Reading the interface of a minibinder for human phosphopantothenoylcysteine decarboxylase

The starting design is a helical minibinder of 86 residues, modelled against several loops, helices and a short strand of its target, human phosphopantothenoylcysteine decarboxylase. Every structure and binding outcome here is computed, and none is measured.

Target sequence: MEPKASCPAAAPLMERKFHVLVGVTGSVAALKLPLLVSKLLDIPGLEVAVVTTERAKHFYSPQDIPVTLYSDADEWEIWKSRSDPVLHIDLRRWADLLLVAPLDANTLGKVASGICDNLLTCVMRAWDRSKPLLFCPAMNTAMWEHPITAQQVDQLKAFGYVEIPCVAKKLVCGDEGLGAMAEVGTIVDKVKEVLFQHSGFQQS

Starting binder: GITKEQLRELIRRVMKSRDKKEAIKEFLDDFGFTVEDILNSPPATVALVAAVIFGLDITEDDVDYMWKHLSYKNEKRIQFLKDYLN

Predicted complex (target, then binder):
Amino acid sequence: MEPKASCPAAAPLMERKFHVLVGVTGSVAALKLPLLVSKLLDIPGLEVAVVTTERAKHFYSPQDIPVTLYSDADEWEIWKSRSDPVLHIDLRRWADLLLVAPLDANTLGKVASGICDNLLTCVMRAWDRSKPLLFCPAMNTAMWEHPITAQQVDQLKAFGYVEIPCVAKKLVCGDEGLGAMAEVGTIVDKVKEVLFQHSGFQQS
Amino acid sequence: GITKEQLRELIRRVMKSRDKKEAIKEFLDDFGFTVEDILNSPPATVALVAAVIFGLDITEDDVDYMWKHLSYKNEKRIQFLKDYLN
């Protein structure tokens, strides 16, 4: 059987690139997705694909995403055209690193409790915990300050996932508070750290 | 049309208001705009007005970024605003 058509295009034999899967969820911070992808692609040896939730689609222009963009409908289409494919398993196998940016409150809760009801949460539910997963929380300050948020973040960290902490920002209304996604540069720097620490991908 | 600075003022009013629809209508009256002026605005205006109605936090950096970079005008968002404001 030929490689599955829905998998990101990769050069499996001659040049083994480091595969970053970016998960994007429904926060205003999702507007940064095109910039984040662009900055990741500037890193030599990286290949990027994106998995989006439906709610995230409100915040970016699909034509500005220059890599493969998977949504829930793609898993259905693959199922119809193949007898055995499971897209979220293919994606977790393809990815060397999963970067969830932004991780909204809704998806945080699902992942912490093991709910997998869309493509991204299924990838996360099946994630190979020997591989890095970085998550970048983003939610309004009231949700960030709710006691359950800290418990859920701690649960993800107990799974072995790495938090890129949210930052304080001043809102248009004048209020200040935590809950804004980390700067894109901070996220990209963390990906570079992970790439360097996983020199096995570069050596092996 | 509605300027970036006027959009900031609209967002500020809505974020502080107990009645979001009324805040939007008062803004429109104060600045001499109609609902159609919002609907025909650049994509950033449509997206941010919808976001603030949904109760999402919006920063100054979000406004600047979207104003500069968002080019896609989502028809579902336009229809939502039509229904909400009429």
């Amino acid at each position: 059987m030929e490689p599955k058509a829905s998998c990101p295009a990769a050069a499996p034999l001659m040049e083994r690139k480091f595969h970053v899967l970016v998960g994007v969820t429904g926060s205003v911070a999702a507007l940064k997705l095109p910039l984040l992808v662009s900055k990741l692609l500037d890193i030599p040896g990286l290949e990027v694909a994106v998995v989006t939730t439906e709610r995230a689609k409100h915040f970016y222009s699909p034509q500005d995403i220059p890599v493969t963009l998977y949504s829930d409908a793609d898993e259905w289409e693959i199922w119809k055209s193949r007898s055995d494919p499971v897209l979220h398993i293919d994606l977790r196998r393809w990815a060397d690193l999963l970067l969830v940016a932004p991780l909204d409150a809704n998806t945080l809760g699902k992942v912490a409790s093991g709910i997998c009801d869309n493509l991204l949460t299924c990838v996360m539910r099946a994630w190979d915990r020997s591989k890095p997963l970085l998550f970048c929380p983003a939610m309004n300050t009231a949700m960030w300050e709710h006691p359950i948020t800290a418990q859920q973040v701690d649960q993800l960290k107990a799974f072995g996932y790495v938090e890129i902490p949210c930052v304080a920002k001043k809102l248009v209304c004048g209020d200040e508070g935590l809950g804004a996604m980390a700067e894109v540069g901070t996220i990209v720097d963390k990906v570079k750290e992970v790439l360097f620490q996983h020199s096995g991908f570069q050596q092996s | 049309g509605i300027t970036k600075e006027q959009l900031r003022e609209l967002i500020r009013r809505v974020m502080k208001s107990r009645d979001k629809k009324e805040a939007i209508k008062e803004f429109l009256d104060d600045f001499g705009f109609t609902v159609e002026d919002i609907l025909n605005s650049p994509p950033a205006t449509v997206a941010l007005v919808a976001a603030v109605i949904f109760g999402l936090d919006i920063t100054e950096d979000d406004v600047d970024y979207m104003w500069k970079h968002l080019s896609y005008k989502n028809e579902k968002r336009i229809q939502f605003l039509k229904d909400y404001l009429n």

Binder I11, R12, M15 and K16 cover the target's L171 to C173 stretch, while binder I58 pairs its backbone with target V172. Binder L56 rests against target V28 and F59, and binder D57 hydrogen-bonds to target T141. Further along, binder Y65 and M66 meet target L31, and binder R77 bonds to target H58. Below, residues belong to the binder unless marked as the target's, and each mutant is compared with the current lead, initially this design.

Where does K16W/L56V/T59F/Y72H belong: stronger binder, weaker binder, or no change?

Result: Probably a weaker binder, by prediction. The new ring at 59 spreads over target K169, K170, L171 and A180, but V56 no longer reaches target F59, and H72 leaves target S61 and P62. The pose also shifts, so no single substitution takes the blame.

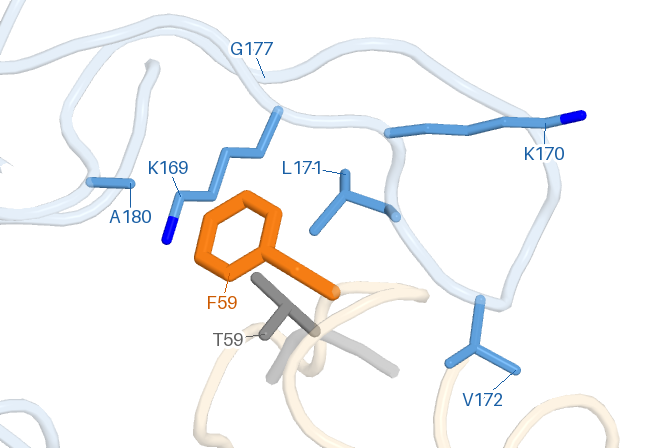
T59F near target K169, K170, L171 and A180, with the old side chain gray, the new one orange and target residues blue. Only one of the repeated predictions is pictured each time, with dashes for its possible hydrogen bonds; the text counts only contacts that most of the models share.

Does Y72E hurt or help binding to the target?

Result: It is predicted to hurt. Tyrosine lies against target S61 and P62, whereas glutamate hydrogen-bonds to target Q63. In this design, the polar bond seems a poor trade for the ring's surface.

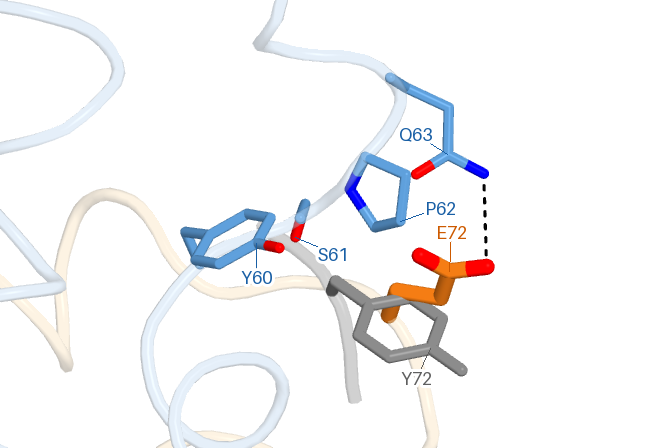
Y72E beside target S61, P62 and Q63.

Would L56N hurt how this binder sticks to the target?

Result: No, it is expected to help, and this mutant becomes the current lead. Asparagine gives up leucine's contact with target F59 but stays against target V28 and hydrogen-bonds to its backbone. Satisfying that polar group plausibly outweighs the lost hydrophobic contact.

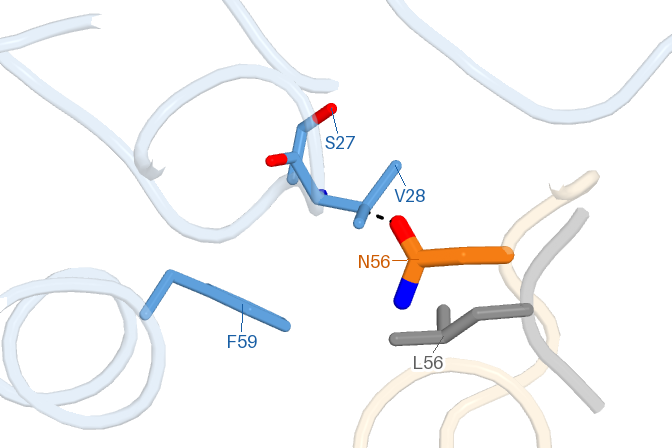
L56N beside target S27, V28 and F59.

Briefly, what does A51I/D57F do to binding?

Result: It greatly improves predicted binding, and both substitutions carry forward. Isoleucine brings more hydrophobic bulk than alanine to target V28 and F59. F57 trades hydrogen bonds to target T141 for added contact with target M139, G179 and A180, while D61 gains a salt bridge to target K32. Either substitution could supply the gain.

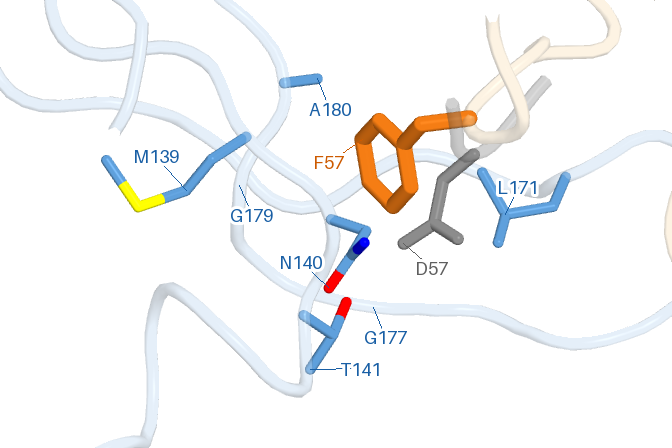
D57F among target M139, N140, T141, L171 and A180.

Does A47I make a stronger binder, a weaker binder, or no difference?

Result: A weaker binder, as modelled. Neither side chain holds a steady target contact, yet the pose shifts and R12 and M15 lose target C173. The effect appears indirect.

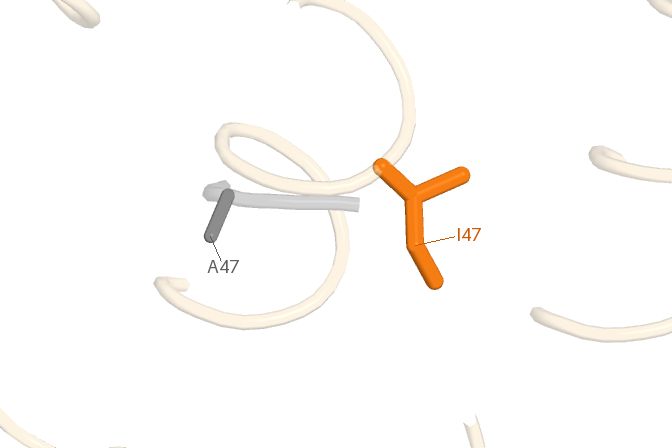
A47I, with the old binder laid onto the new pose and no target residue close enough to draw.

Is F57D/Y72E a help or a hindrance to binding?

Result: Neither, by prediction, so the current lead stays. D57 replaces the ring's broad contact with a hydrogen bond to target N140, and E72 loses target D64. This suggests that phenylalanine at 57 is dispensable.

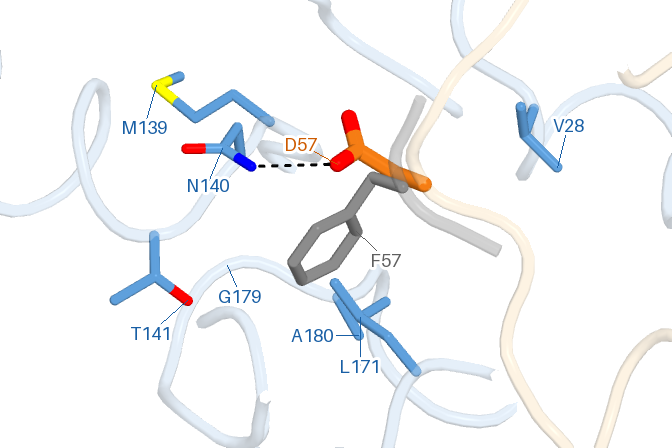
F57D near target M139, N140, L171 and A180.

Would R8Y/N56M/E60Q/D61E weaken the binder's hold?

Result: Yes, it is predicted to hurt badly. Y8 gains contact with target V172 and M56 with target F59, but Q60 loses the backbone bond to target K170. E61 keeps the salt bridges to target K32 and K169. Looser pairing with the target strand may contribute.

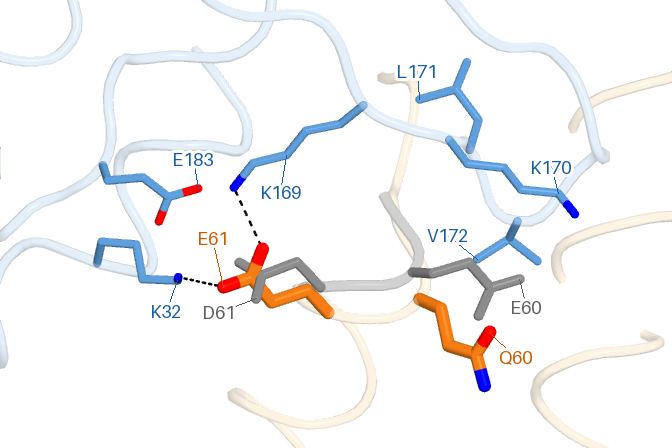
D61E and E60Q near target K32, K169, K170 and E183.

In short, how does F33Y/I51A affect binding?

Result: It greatly impairs modelled binding. Position 33 has no steady target contact either way. A51 keeps target F59 but loses target V28, the pose shifts, and F54 leaves target H58 and F59. Lost bulk at 51 is the likelier cause, though it is not isolated.

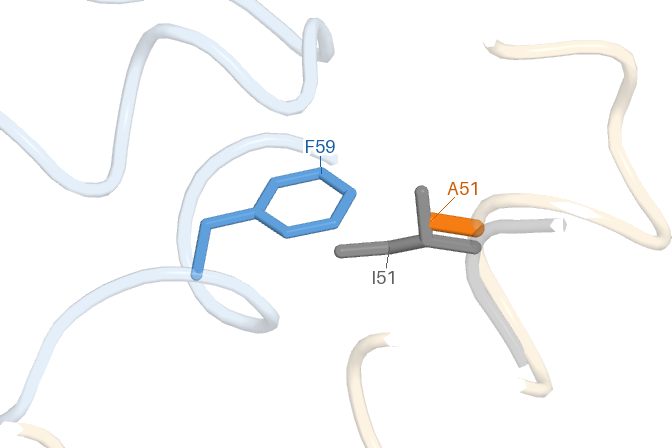
I51A beside target F59, with the old binder laid onto the new pose.

Stronger, weaker or unchanged: which describes K25L/F54E/F57D/M66A?

Result: Weaker, in the prediction. Binder E54 hydrogen-bonds to target H58 but loses target F59, D57 retains only target L171, and A66 falls short of target L31. Position 25 stays off the interface. The combined loss of hydrophobic surface is a reasonable explanation.

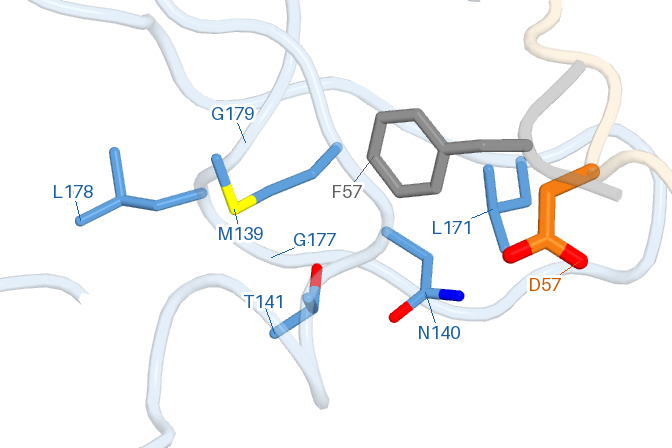
F57D near target M139, N140, T141 and L171.

Does D61E/V63M help binding or hurt it?

Result: It hurts predicted binding greatly. E61 preserves the salt bridges and M63 settles against target V172, so the local contacts do not explain the drop. Elsewhere, I51 loses target V28 and F54 loses target F59, hinting that the longer side chains disturb the wider fit.

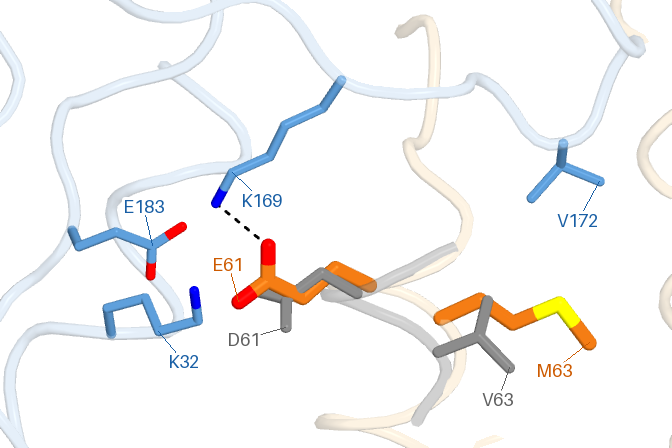
D61E and V63M near target K32, K169, V172 and E183.

Would A47I/A50V/F57D/R77N hurt the binder's attachment?

Result: No, it is predicted to help slightly, and this mutant becomes the current lead. In a shifted pose, V50 reaches target V28 and F59, which alanine did not, and D57 regains hydrogen bonds to target T141. N77 bonds to target H58, which arginine only grazed in the previous lead. I47 has no steady contact and was unfavorable alone earlier, so it may just be a passenger.

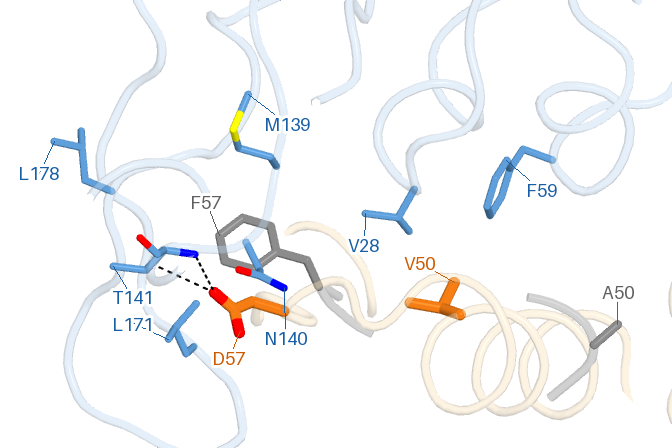
F57D and A50V near target V28, F59, N140 and T141.

Briefly, what follows for binding from Y72E/K76R?

Result: No real effect is predicted. E72 loses the ring's contact with target Y60 and S61. R76 stays on target H58 and adds a salt bridge to target E54, but approaches the positive target K57. Gains and losses may cancel.

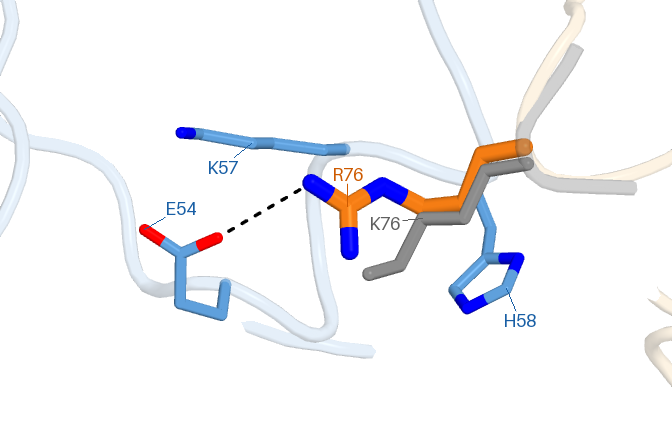
K76R beside target E54, K57 and H58.

Is the K76T mutant a stronger binder, a weaker one, or the same?

Result: Weaker, as computed. Lysine lies along target H58, while threonine hardly reaches it. Since arginine also keeps that contact, length seems useful here.

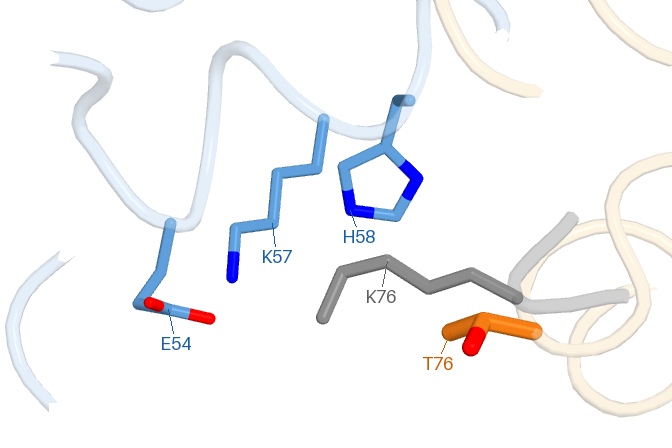
K76T beside target E54, K57 and H58.

Does D57G/V63M work for or against binding?

Result: Against it, the prediction says. Glycine has no side chain and loses the bonds to target T141, while neighbouring N56 lets go of target V28. M63 gains contact with target V172, apparently too little to compensate, and may carry a cost itself.

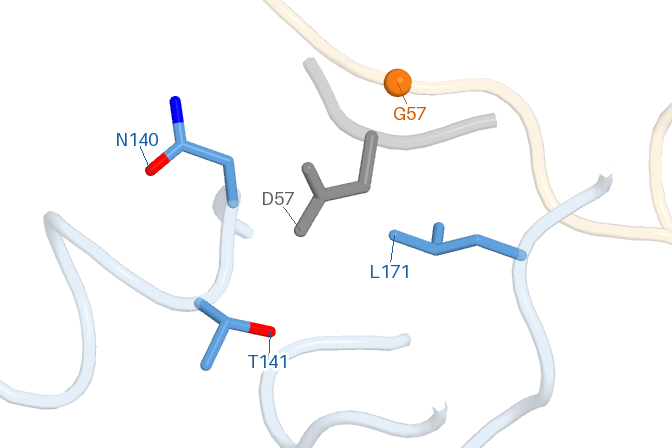
D57G beside target N140, T141 and L171.

Would V14A/F54L/N56Q/M66A loosen the binder's grip?

Result: No, little effect is expected. Q56 preserves the backbone bond to target V28 and adds contact with target S27 and F59. That may offset L54 leaving target F59 and A66 leaving target L31. Position 14 makes no steady contact.

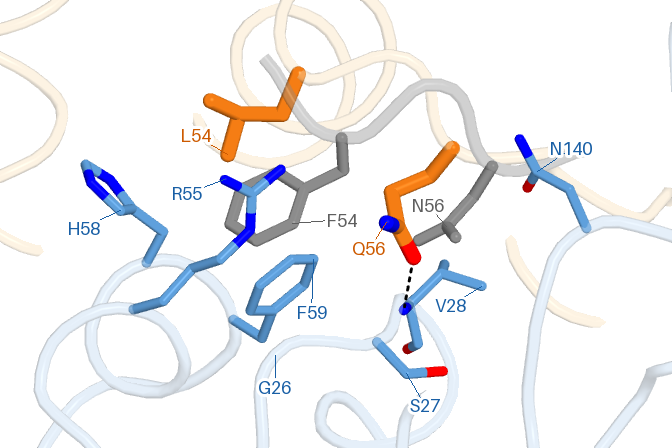
N56Q and F54L near target V28, R55, H58 and F59.

In brief, what does L70A/N74L mean for binding?

Result: It sharply impairs predicted binding. A70 cannot reach target L31, and L74 swaps a bond to the backbone of target K57 for contact with target H58 and S61. V46, V49 and V50 also lose contacts, suggesting that the disturbance spreads.

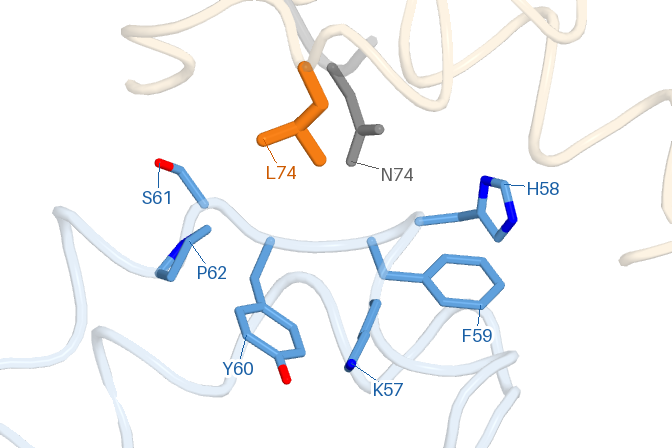
N74L near target K57, H58 and S61.

Which bin fits N74L/K76R: stronger binder, weaker binder, or no change?

Result: No change, as modelled. L74 again loses the backbone bond, now lying along target F59, Y60 and S61, and R76 pairs with target E54. Tolerance of L74 here casts suspicion on L70A in the previous mutant, although R76 could be compensating.

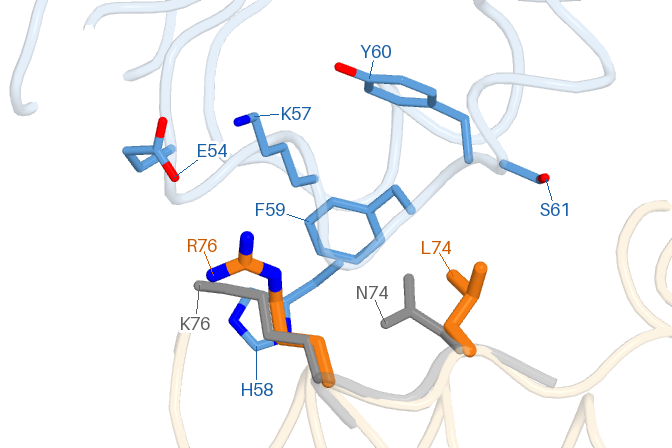
N74L and K76R near target E54, K57, H58, F59 and Y60.

Does Q79K hurt or help the interaction?

Result: Neither, by prediction. Position 79 has no lasting target contact before or after. N56 switches its hydrogen bond from target V28 to target N140 at no apparent cost.

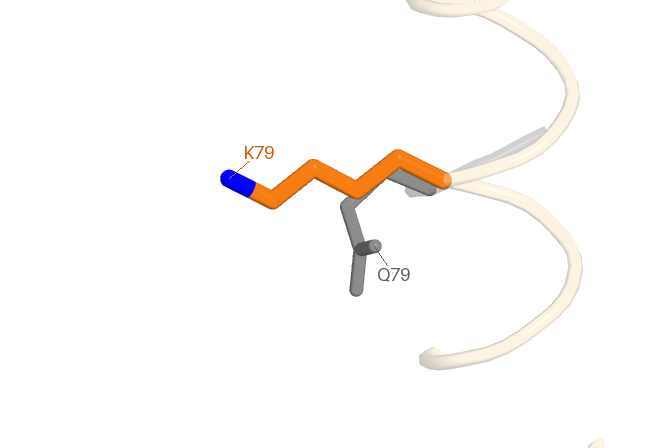
Q79K, with no target residue close enough to draw.

Would N56D hurt how the binder holds on?

Result: No, the prediction is about the same. Aspartate keeps the bond to the backbone of target V28 while losing the snug contact with that residue, suggesting that the bond matters more.

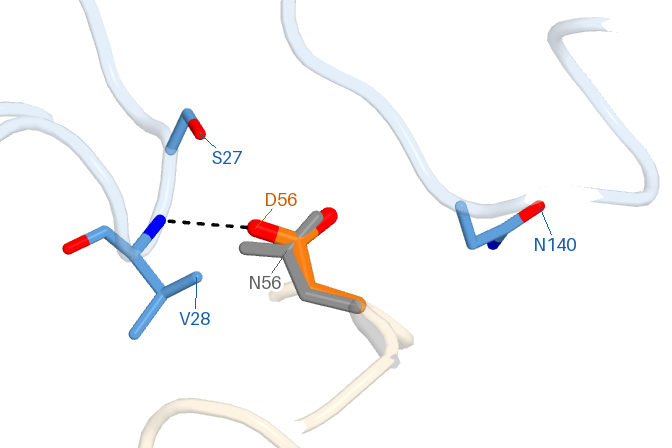
N56D beside target S27, V28 and N140.

The best design overall is the lead produced by A47I/A50V/F57D/R77N. It differs from the start by A47I/A50V/A51I/L56N/R77N, with position 57 back at aspartate. Its predicted binding is far better than the start's, and its interface is modelled with confidence.

Final binder: GITKEQLRELIRRVMKSRDKKEAIKEFLDDFGFTVEDILNSPPATVILVVIVIFGNDITEDDVDYMWKHLSYKNEKNIQFLKDYLN

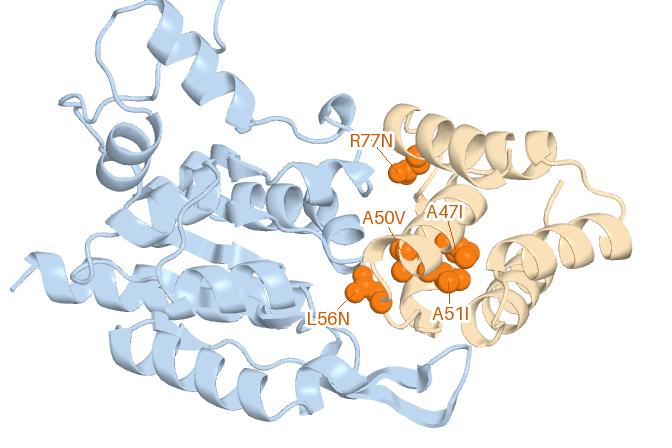
The final complex, with the target pale blue, the binder pale orange and side chains that differ from the start as orange spheres.

The predictions favor hydrophobic cover for target V28 and F59, supplied by binder V46, V50 and F54, with polar partners alongside. Position 56 suits a hydrogen-bond acceptor: asparagine gives the only isolated gain, and aspartate or, within a combination, glutamine is tolerated. Position 57 accommodates aspartate bonding to target T141 or a broadly contacting phenylalanine. Isoleucine at 51 accompanies the largest gain, though it has no steady contact in the final pose.

Around this centre, they favor backbone pairing from I58 and E60 to target V172 and K170, and aspartate at 61 between target K32 and K169. Hydrophobic Y65, M66 and L70 cover target L31, while a long side chain at 76 and a hydrogen-bonding one at 77 engage target H58. The predictions argue against threonine at 76 and, on the starting design, glutamate at 72. D61E, V63M, I51A, D57G and L70A also look best avoided, although the evidence against each comes only from combined substitutions.